# Mutating a minibinder against Hydra nicolin-1

The target was nicolin-1 isoform X3 from Hydra vulgaris, possibly a single domain of the protein.

Target sequence: MEEIEYTEYPIKLIGLNDEAIPGCGVIDISFKNVSGTKVAKLSFQNNYTSFITIKGKSVTGNFKTLLKNFRLMKFCHYADDSQNFFSIKSEDLCCNEPLIGLKFILRQPSSQWKCFNIKDIKIYRSTSKINKELEIIEKKINPCNKV

Starting binder: GEIIINLKNIPFSEAFKEAFEELKKENKSKQKLLKKFKKYLESGKISKKEFKKLLKKLIKLAEKIGKEDYFEYLYEIVDEMEN

Folding the sequences together gives this model.
């Protein structure tokens, strides 16, 4: 699998009322490849987010929901599951079309936490046949060079 | 079904109110829609179905000012009220 290159925009926090939390966080991601890329896998580490919705931006610019209200913490008021690592494969996403970006919608119903987000977002596509061939060729023509 | 939402009971944040006022400033040609939304916020009851339809229109307007996520969050909260 190959990592997809992207720009991540800073998280936008949205509170419905003036007590701010519980709240919503939005992370927008724009892929470098504007022609569209199929996502094979994505991964991240949670940081006190209770559940997440993931939307994919199609090549036409429309958002489609790939994963809705996926739970990241078993109990939103307890820290026990607050920082787990997650890996989500394409078979668990509701869309298999090429995308030009993602939108992560983070929700935290508990008022106990000062902030919430996700960290270390990594997005993968299937390894291209051409890149595999180039890697094999490099190994074959790379003599054991020393100093 | 017929879920009726009482918008008067929602204590909207100052950030949300500011997003709405910015939306009104930048979309003078859509004042009828925005006035309808304000009327429901202040005094009205609205069906869940009608409110979601109104929010979809507001989301499109809010994209122009980069504030669509405020109304999308409200839409998701309203959508969950069935449960």
């Amino acid at each position: 699998m190959e990592e997809i290159e992207y720009t991540e925009y800073p998280i936008k926090l949205i509170g419905l009322n003036d007590e701010a939390i519980p709240g919503c966080g939005v992370i927008d991601i724009s892929f470098k490849n504007v022609s569209g890329t199929k996502v094979a896998k994505l991964s991240f580490q949670n940081n006190y987010t209770s559940f997440i919705t993931i939307k994919g931006k199609s090549v036409t610019g429309n958002f489609k929901t790939l994963l809705k209200n996926f739970r990241l913490m078993k109990f939103c008021h307890y820290a026990d599951d607050s920082q787990n690592f997650f890996s989500i494969k394409s078979e668990d996403l509701c869309c298999n079309e090429p995308l030009i970006g993602l939108k992560f919608i983070l929700r935290q119903p508990s008022s106990q936490w000062k902030c919430f987000n996700i960290k270390d977002i990594k997005i993968y596509r299937s390894t291209s046949k051409i890149n595999k061939e180039l890697e094999i060729i490099e190994k074959k023509i790379n003599p054991c060079n020393k100093v | 079904g017929e879920i009726i939402i009482n918008l008067k009971n929602i204590p909207f944040s100052e950030a949300f109110k500011e997003a709405f006022e910015e939306l009104k400033k930048e979309n003078k040609s859509k004042q009828k829609l925005l006035k309808k939304f304000k009327k429901y916020l202040e005094s009205g009851k609205i069906s869940k179905k009608e409110f979601k339809k109104l929010l979809k229109k507001l989301i499109k307007l809010a994209e122009k000012i980069g504030k669509e996520d405020y109304f999308e969050y409200l839409y998701e909260i309203v959508d969950e009220m069935e449960n």

The starting design, a helical minibinder of 83 residues, had no confidently predicted placement on the target. All structures and effects on binding described here came from a predictive model, not from experiments. Each candidate was made by mutating the current lead, initially this starting binder, and was then compared with it.

1. The first candidate combined Phe12 to Trp in a loop, Glu14 to Val in helix 1, and Glu68 to Lys and Glu76 to Gln in helix 4. By the model, it was less likely to bind. Neither it nor the starting design docked convincingly, so no contact could explain the difference.

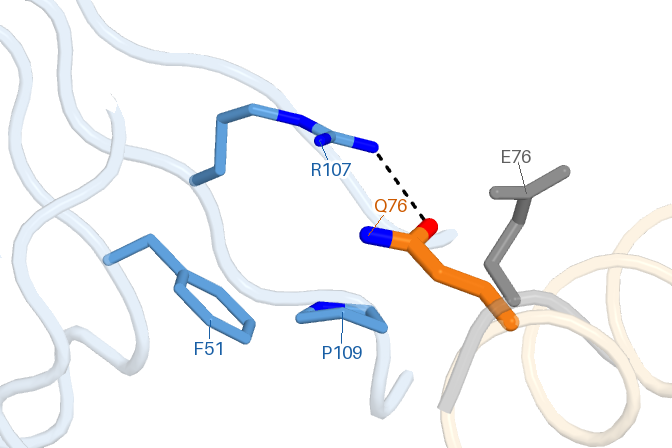
Glu76 to Gln near target Phe51, Arg107 and Pro109, with the old binder laid onto the new pose; in close-ups, old side chains are gray, new ones orange and target residues blue. In every panel, a dashed line is a polar contact in that particular model; the description keeps to bonds found in a majority of the models.

2. Glu80 to Trp, in helix 4, also lowered the predicted likelihood of binding. A large aromatic ring can anchor an interface when it finds a matching surface, but this binder remained without a reliable placement.

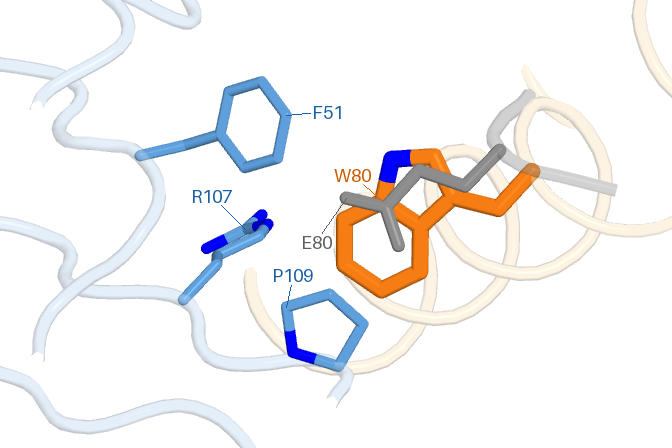
Glu80 to Trp near target Phe51, Arg107 and Pro109, with the old binder laid onto the new pose.

3. Tyr73 to Phe was paired with Glu80 to Trp, both in helix 4, and the model again judged binding less likely. Making the helix more hydrophobic at these positions did not settle the pose, and the starting design remained the current lead.

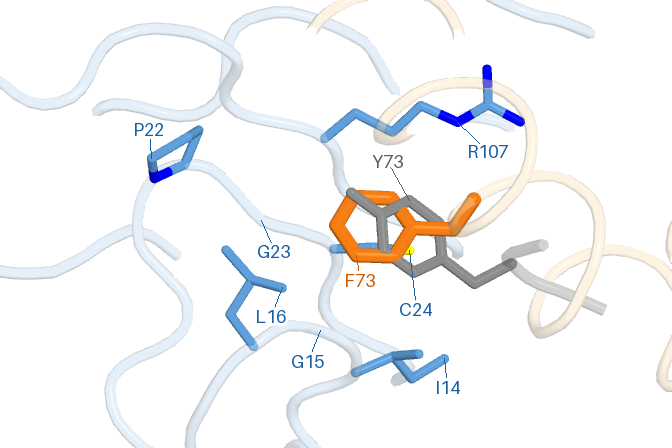
Tyr73 to Phe among target Ile14, Gly15, Pro22, Cys24 and Arg107.

4. With Lys30 to Asp in a loop and Asp69 to Glu in helix 4, the modelled interface improved. A confident pose appeared, in which Glu69 formed salt bridges with target Lys55 and Lys103 and lay against target Ile105. Asp30 made no consistent contact. Glutamate's extra methylene plausibly brought the charge within reach of the lysines, although this pairing did not separate the mutations. The candidate became the current lead.

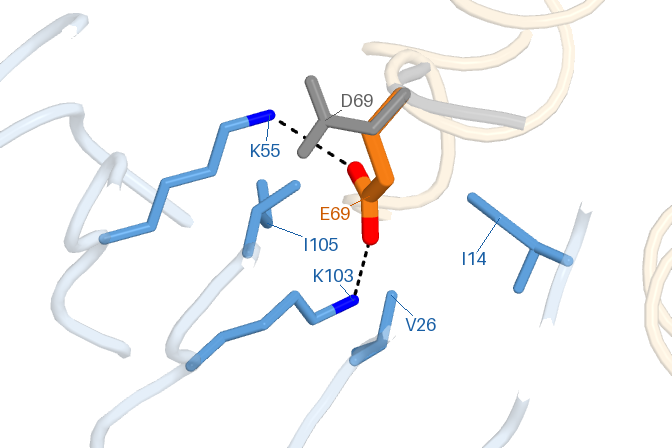
Asp69 to Glu near target Lys55, Lys103 and Ile105, with the old binder laid onto the new pose.

5. Ile65 to Leu in helix 3, together with Glu69 to Arg, made binding far less likely by the model. The confident pose vanished. Ile65 had only grazed target Phe63, whereas Glu69 had paired with the target's lysines. Repulsion between those lysines and arginine was the likelier cause.

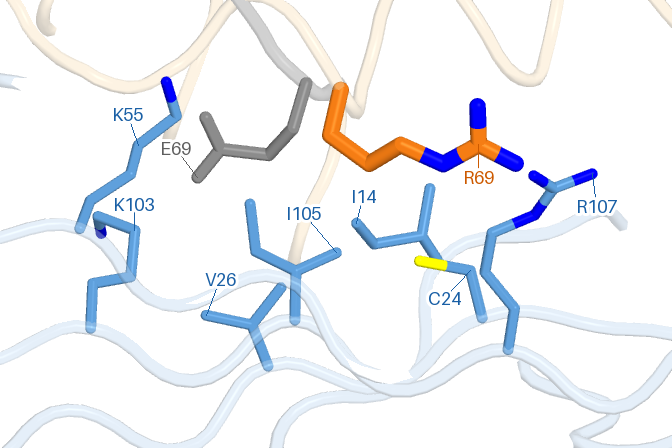
Glu69 to Arg near target Lys55, Lys103 and Ile105.

6. Lys64 to Leu, Gly66 to Arg, Glu69 to Asp and Tyr70 to Arg spanned the turn from helix 3 into helix 4. The modelled interface deteriorated sharply, leaving no dependable pose. Lys64 had made no lasting contact, but besides the Glu69 salt bridges, Gly66 had hydrogen bonded through its backbone to target Lys103, and Tyr70 had rested on target Ile14. Any of these losses could have mattered.

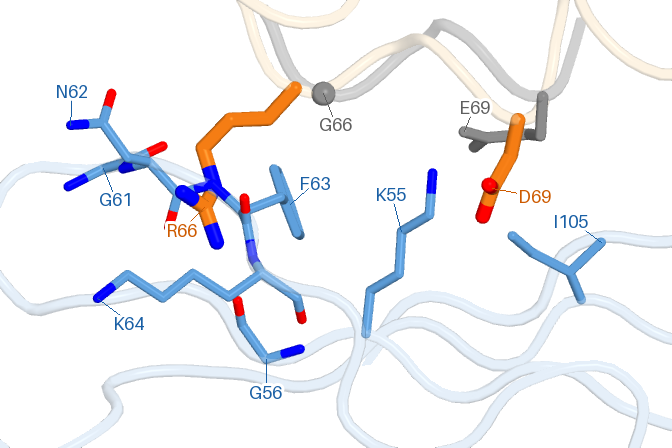
Glu69 to Asp and Gly66 to Arg near target Lys55, Phe63 and Ile105, with the variant laid onto the earlier design's pose.

7. A candidate carrying Glu68 to Gln and Tyr73 to Phe was much less likely to bind, by the model. It too lacked a reliable placement. Glu68 had formed a salt bridge with target Lys55, which neutral glutamine cannot do. Tyr73 had covered target Ile14, Gly15, Gly23, Cys24 and Arg107, and phenylalanine kept its ring but not its hydroxyl. The effects could not be separated.

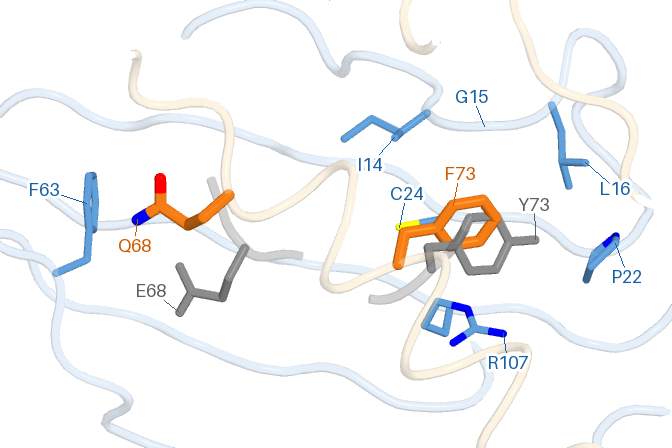
Tyr73 to Phe and Glu68 to Gln, with target Ile14, Gly15, Cys24, Phe63 and Arg107.

8. Ile77 to Lys, in helix 4, raised the predicted likelihood of binding. Isoleucine had packed against target Leu16, while lysine only brushed it, so the contacts did not explain the gain. A flexible side chain with a charged tip may have suited a partly exposed position. This became the current lead.

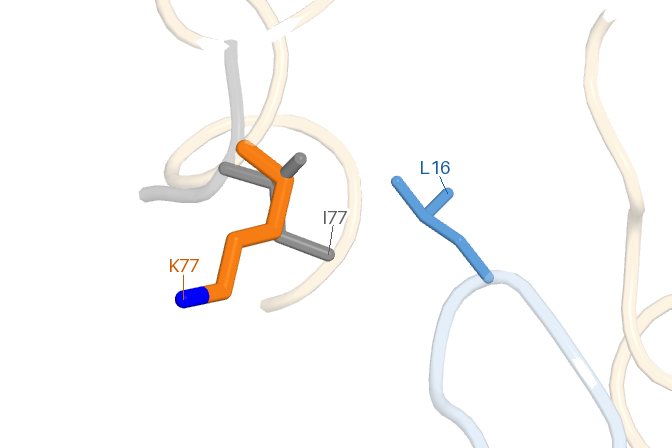
Ile77 to Lys beside target Leu16.

9. When helix 1 received Phe16 to Gln, the modelled interface deteriorated. Phenylalanine had made no persistent target contact, whereas glutamine lay against target Ile14 and hydrogen bonded to the backbone of target Gly15. These added contacts did not account for the decline, and the current lead was kept.

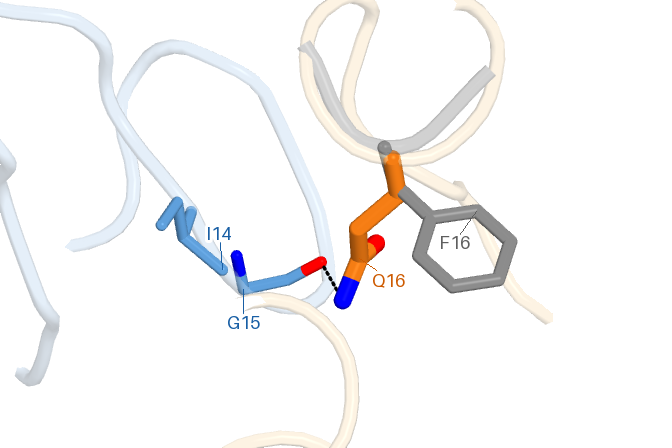
Phe16 to Gln beside target Ile14 and Gly15.

10. Glu69 to Asp, now on its own, made binding far less likely by the model. The pose that had held Glu69 against target Lys55, Lys103 and Ile105 was no longer confident. Since the charge was unchanged, side chain length was the probable explanation. This also supported Glu69 as the key change in candidate 4.

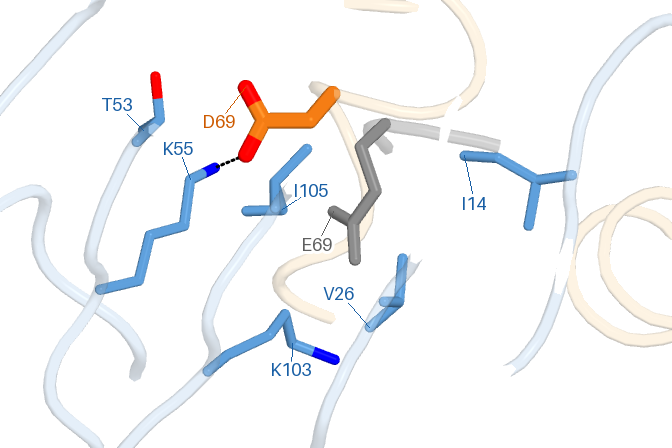
Glu69 to Asp near target Lys55, Lys103 and Ile105.

11. Ser13 to Thr and Met81 to Ile, both in loops, were combined with Glu69 to Asp and Tyr70 to His. The modelled interface deteriorated greatly and could not be placed reliably. Ser13 had touched target Ile14 and hydrogen bonded to the backbone of target Gly15, Tyr70 had lain on target Ile14 and Val26, and Met81 had grazed target Leu16. Because Asp69 alone had already unsettled the pose, little could be learned about the other mutations.

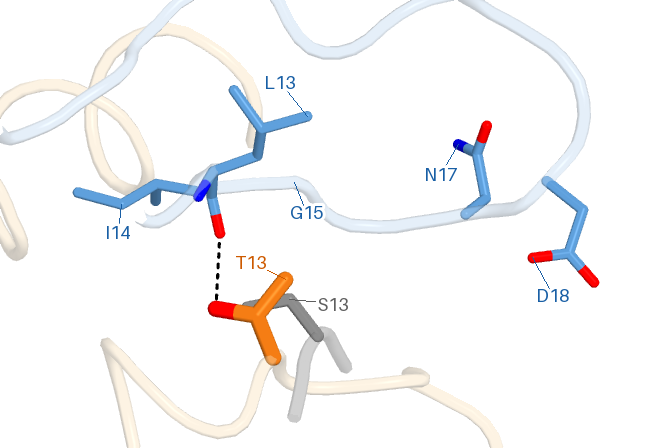
Ser13 to Thr near target Leu13, Ile14 and Gly15.

12. Glu68 to Asp with Tyr73 to Glu reduced the predicted chance of binding. Asp68 preserved the salt bridge to target Lys55. Glu73 still touched target Ile14 and Cys24 and gained a salt bridge with target Arg107, but gave up the ring's packing on target Gly15 and Gly23. Elsewhere, the backbones of binder Lys64 and target Phe63 hydrogen bonded, while binder Lys67 came close to the like-charged target Lys103. The new bonds apparently did not repay the losses.

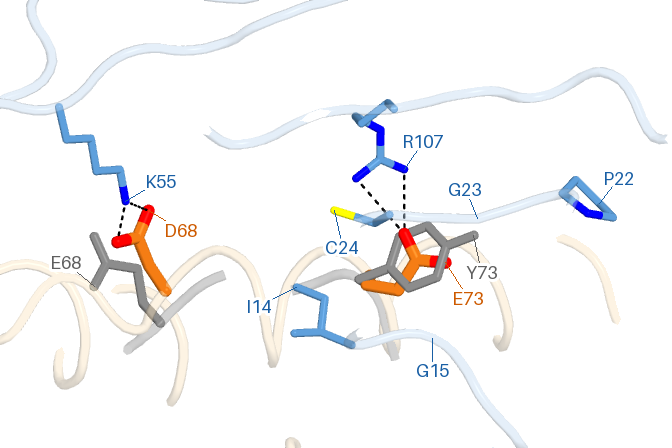
Tyr73 to Glu and Glu68 to Asp, with target Ile14, Gly23, Cys24, Lys55 and Arg107.

13. Tyr73 to Glu was next paired with Glu76 to Lys, and the model found binding less likely. Glu73 again traded broad packing for a salt bridge with target Arg107. Glu76 had paired with that same arginine, and Lys76 now put a positive charge beside it. Both the missing ring and the repulsion may have contributed.

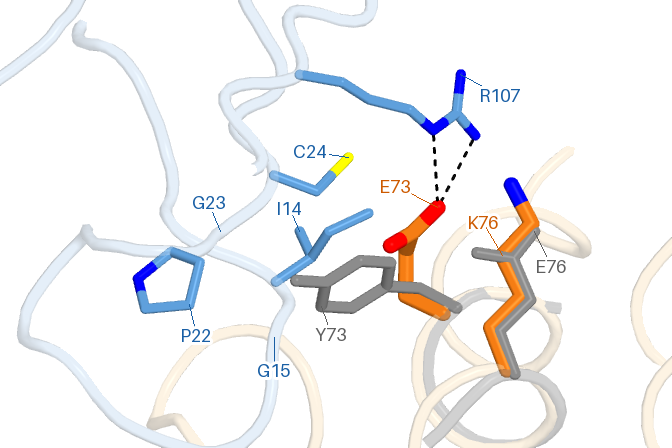
Tyr73 to Glu and Glu76 to Lys, with target Ile14, Gly23, Cys24 and Arg107.

14. Phe16 to Gln returned alongside Tyr40 to Lys in helix 2, Leu74 to Thr in helix 4 and Glu82 to Lys in the terminal loop. The modelled interface improved. Of the new residues, only Gln16 steadily touched the target, at Ile14, and Leu74's faint contact with target Leu16 disappeared. Binder Ile10 now met target Leu16, and binder Ala15 and Tyr70 met target Lys12. Meanwhile, binder Pro11 released target Asn17, and binder Ser13 lost its hydrogen bond to target Gly15. Since Gln16 alone had been unfavorable, the gain seemed to depend on its companions, perhaps through this repositioning. All four mutations entered the current lead.

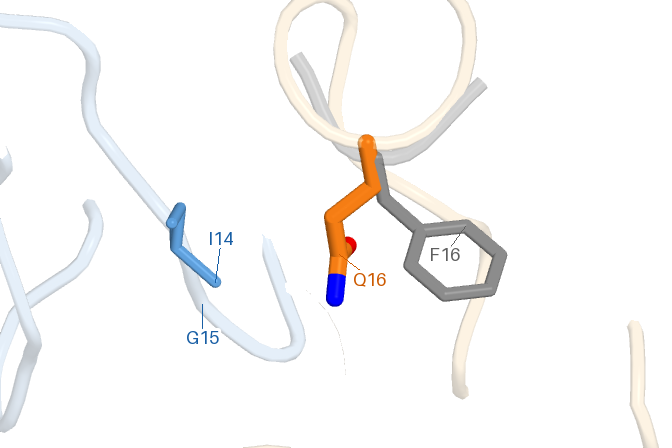
Phe16 to Gln near target Ile14 and Gly15.

15. Ile10 to Tyr, in the loop before helix 1, made the binder far more likely to bind, by the model. Isoleucine had reached only target Leu16, whereas tyrosine lay across both Leu16 and Asn17. A broad ring with a polar tip plausibly suited this loop's mixed hydrophobic and polar surface. Binder Tyr73 lost a hydrogen bond to the backbone of target Gly23, but the candidate became the current lead.

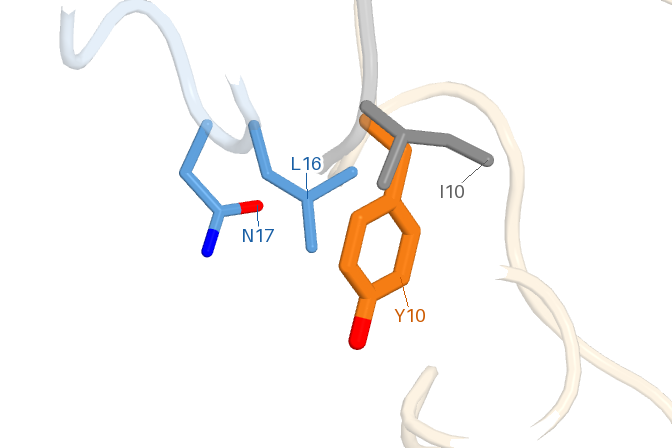
Ile10 to Tyr beside target Leu16 and Asn17.

16. Ala15 to Ser, in helix 1, caused a large deterioration in the modelled interface. Serine kept alanine's contact with target Lys12 and added a hydrogen bond to the backbone of target Leu13, while binder Tyr73 lost its hydrogen bond to the backbone of target Pro22. These changes did not clearly explain so steep a fall. Serine's weaker helix preference, or the cost of shedding water from its hydroxyl, may have played a part.

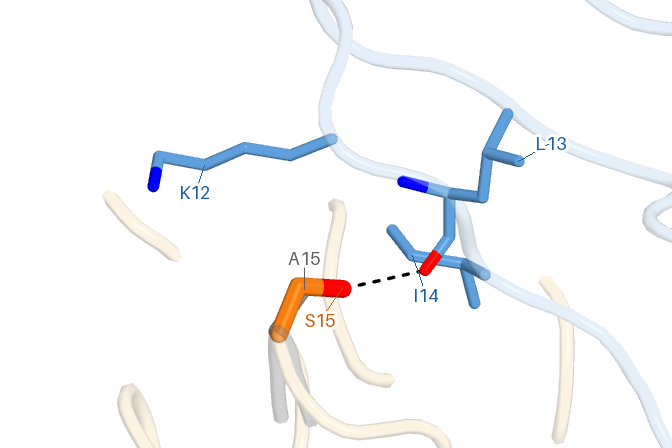
Ala15 to Ser near target Lys12, Leu13 and Ile14.

17. With Lys77 to Arg, the predicted likelihood of binding fell. Lysine packed against target Leu16 in the current lead, and arginine did the same, so the contacts offered no explanation. Positive charge alone was evidently not enough to reproduce lysine's advantage.

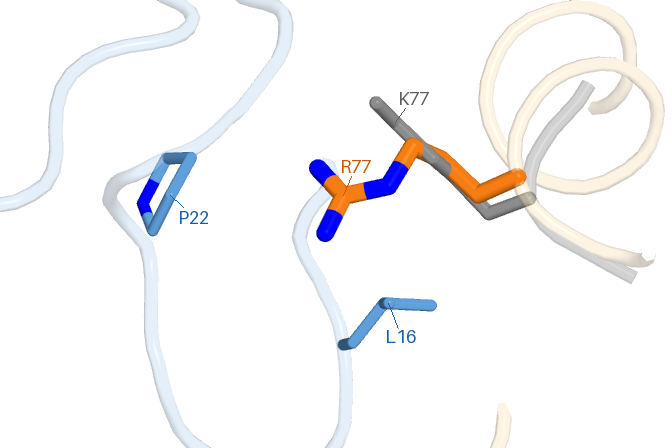
Lys77 to Arg near target Leu16 and Pro22.

18. Glu76 to Tyr left the binder much less likely to bind, by the model. Tyrosine lay against target Arg107 but could not replace glutamate's salt bridge. Distant contacts also gave way: binder Tyr10 left target Asn17, binder Ala15 left target Lys12, and binder Ser13 lost its hydrogen bond to the backbone of target Leu13, though it now touched target Ile14. The charge pair may have helped to hold the whole binder in register.

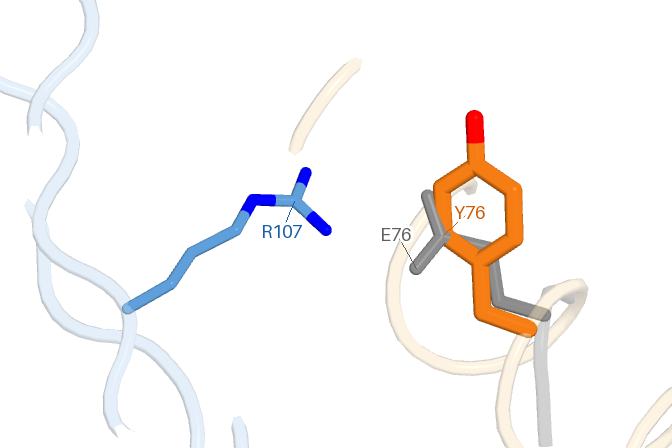
Glu76 to Tyr beside target Arg107.

The best design overall was candidate 15, which had a confident predicted interface and was far more likely to bind than the starting design, by the model. It carried Ile10 to Tyr, Phe16 to Gln, Lys30 to Asp, Tyr40 to Lys, Asp69 to Glu, Leu74 to Thr, Ile77 to Lys and Glu82 to Lys.

Final binder: GEIIINLKNYPFSEAQKEAFEELKKENKSDQKLLKKFKKKLESGKISKKEFKKLLKKLIKLAEKIGKEEYFEYTYEKVDEMKN

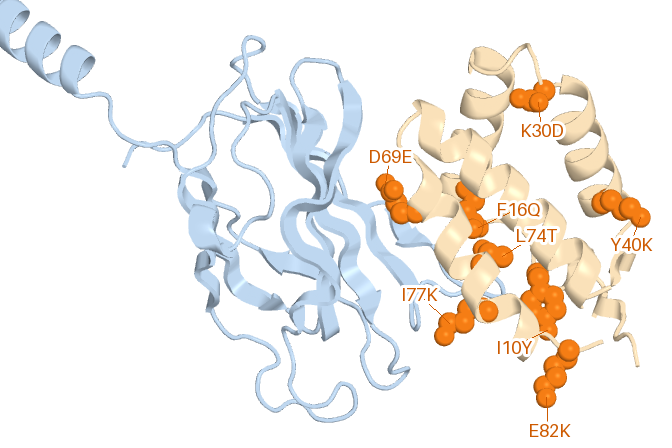
The final complex, with the target pale blue, the binder pale orange and side chains that differ from the start shown as orange spheres.

The predictions favored a binder whose helix 4 presented acids to the target's basic strand residues. Position 69 needed the reach of glutamate to engage target Lys55 and Lys103. Glu68 also paired with target Lys55, and Glu76 with target Arg107, while the backbone of Gly66 bonded to target Lys103. Tyrosines supplied broad packing: Tyr70 on target Lys12, Ile14 and Val26, and Tyr73 across target Ile14, Gly15, Gly23, Cys24 and Arg107. The case for these two rings rested on contacts and combined mutations, since neither was changed alone.

At the target's Leu16 and Asn17 loop, the model preferred tyrosine to isoleucine at binder position 10, and lysine to isoleucine or arginine at 77. Binder Ser13, Ala15, Gln16 and Glu18 completed the interface along target Lys12, Leu13 and Ile14. The predictions argued against shortening Glu69, neutralizing or reversing the helix 4 acids that faced the target, and placing serine at 15. They also cautioned against keeping a mutation merely because it added a hydrogen bond or salt bridge.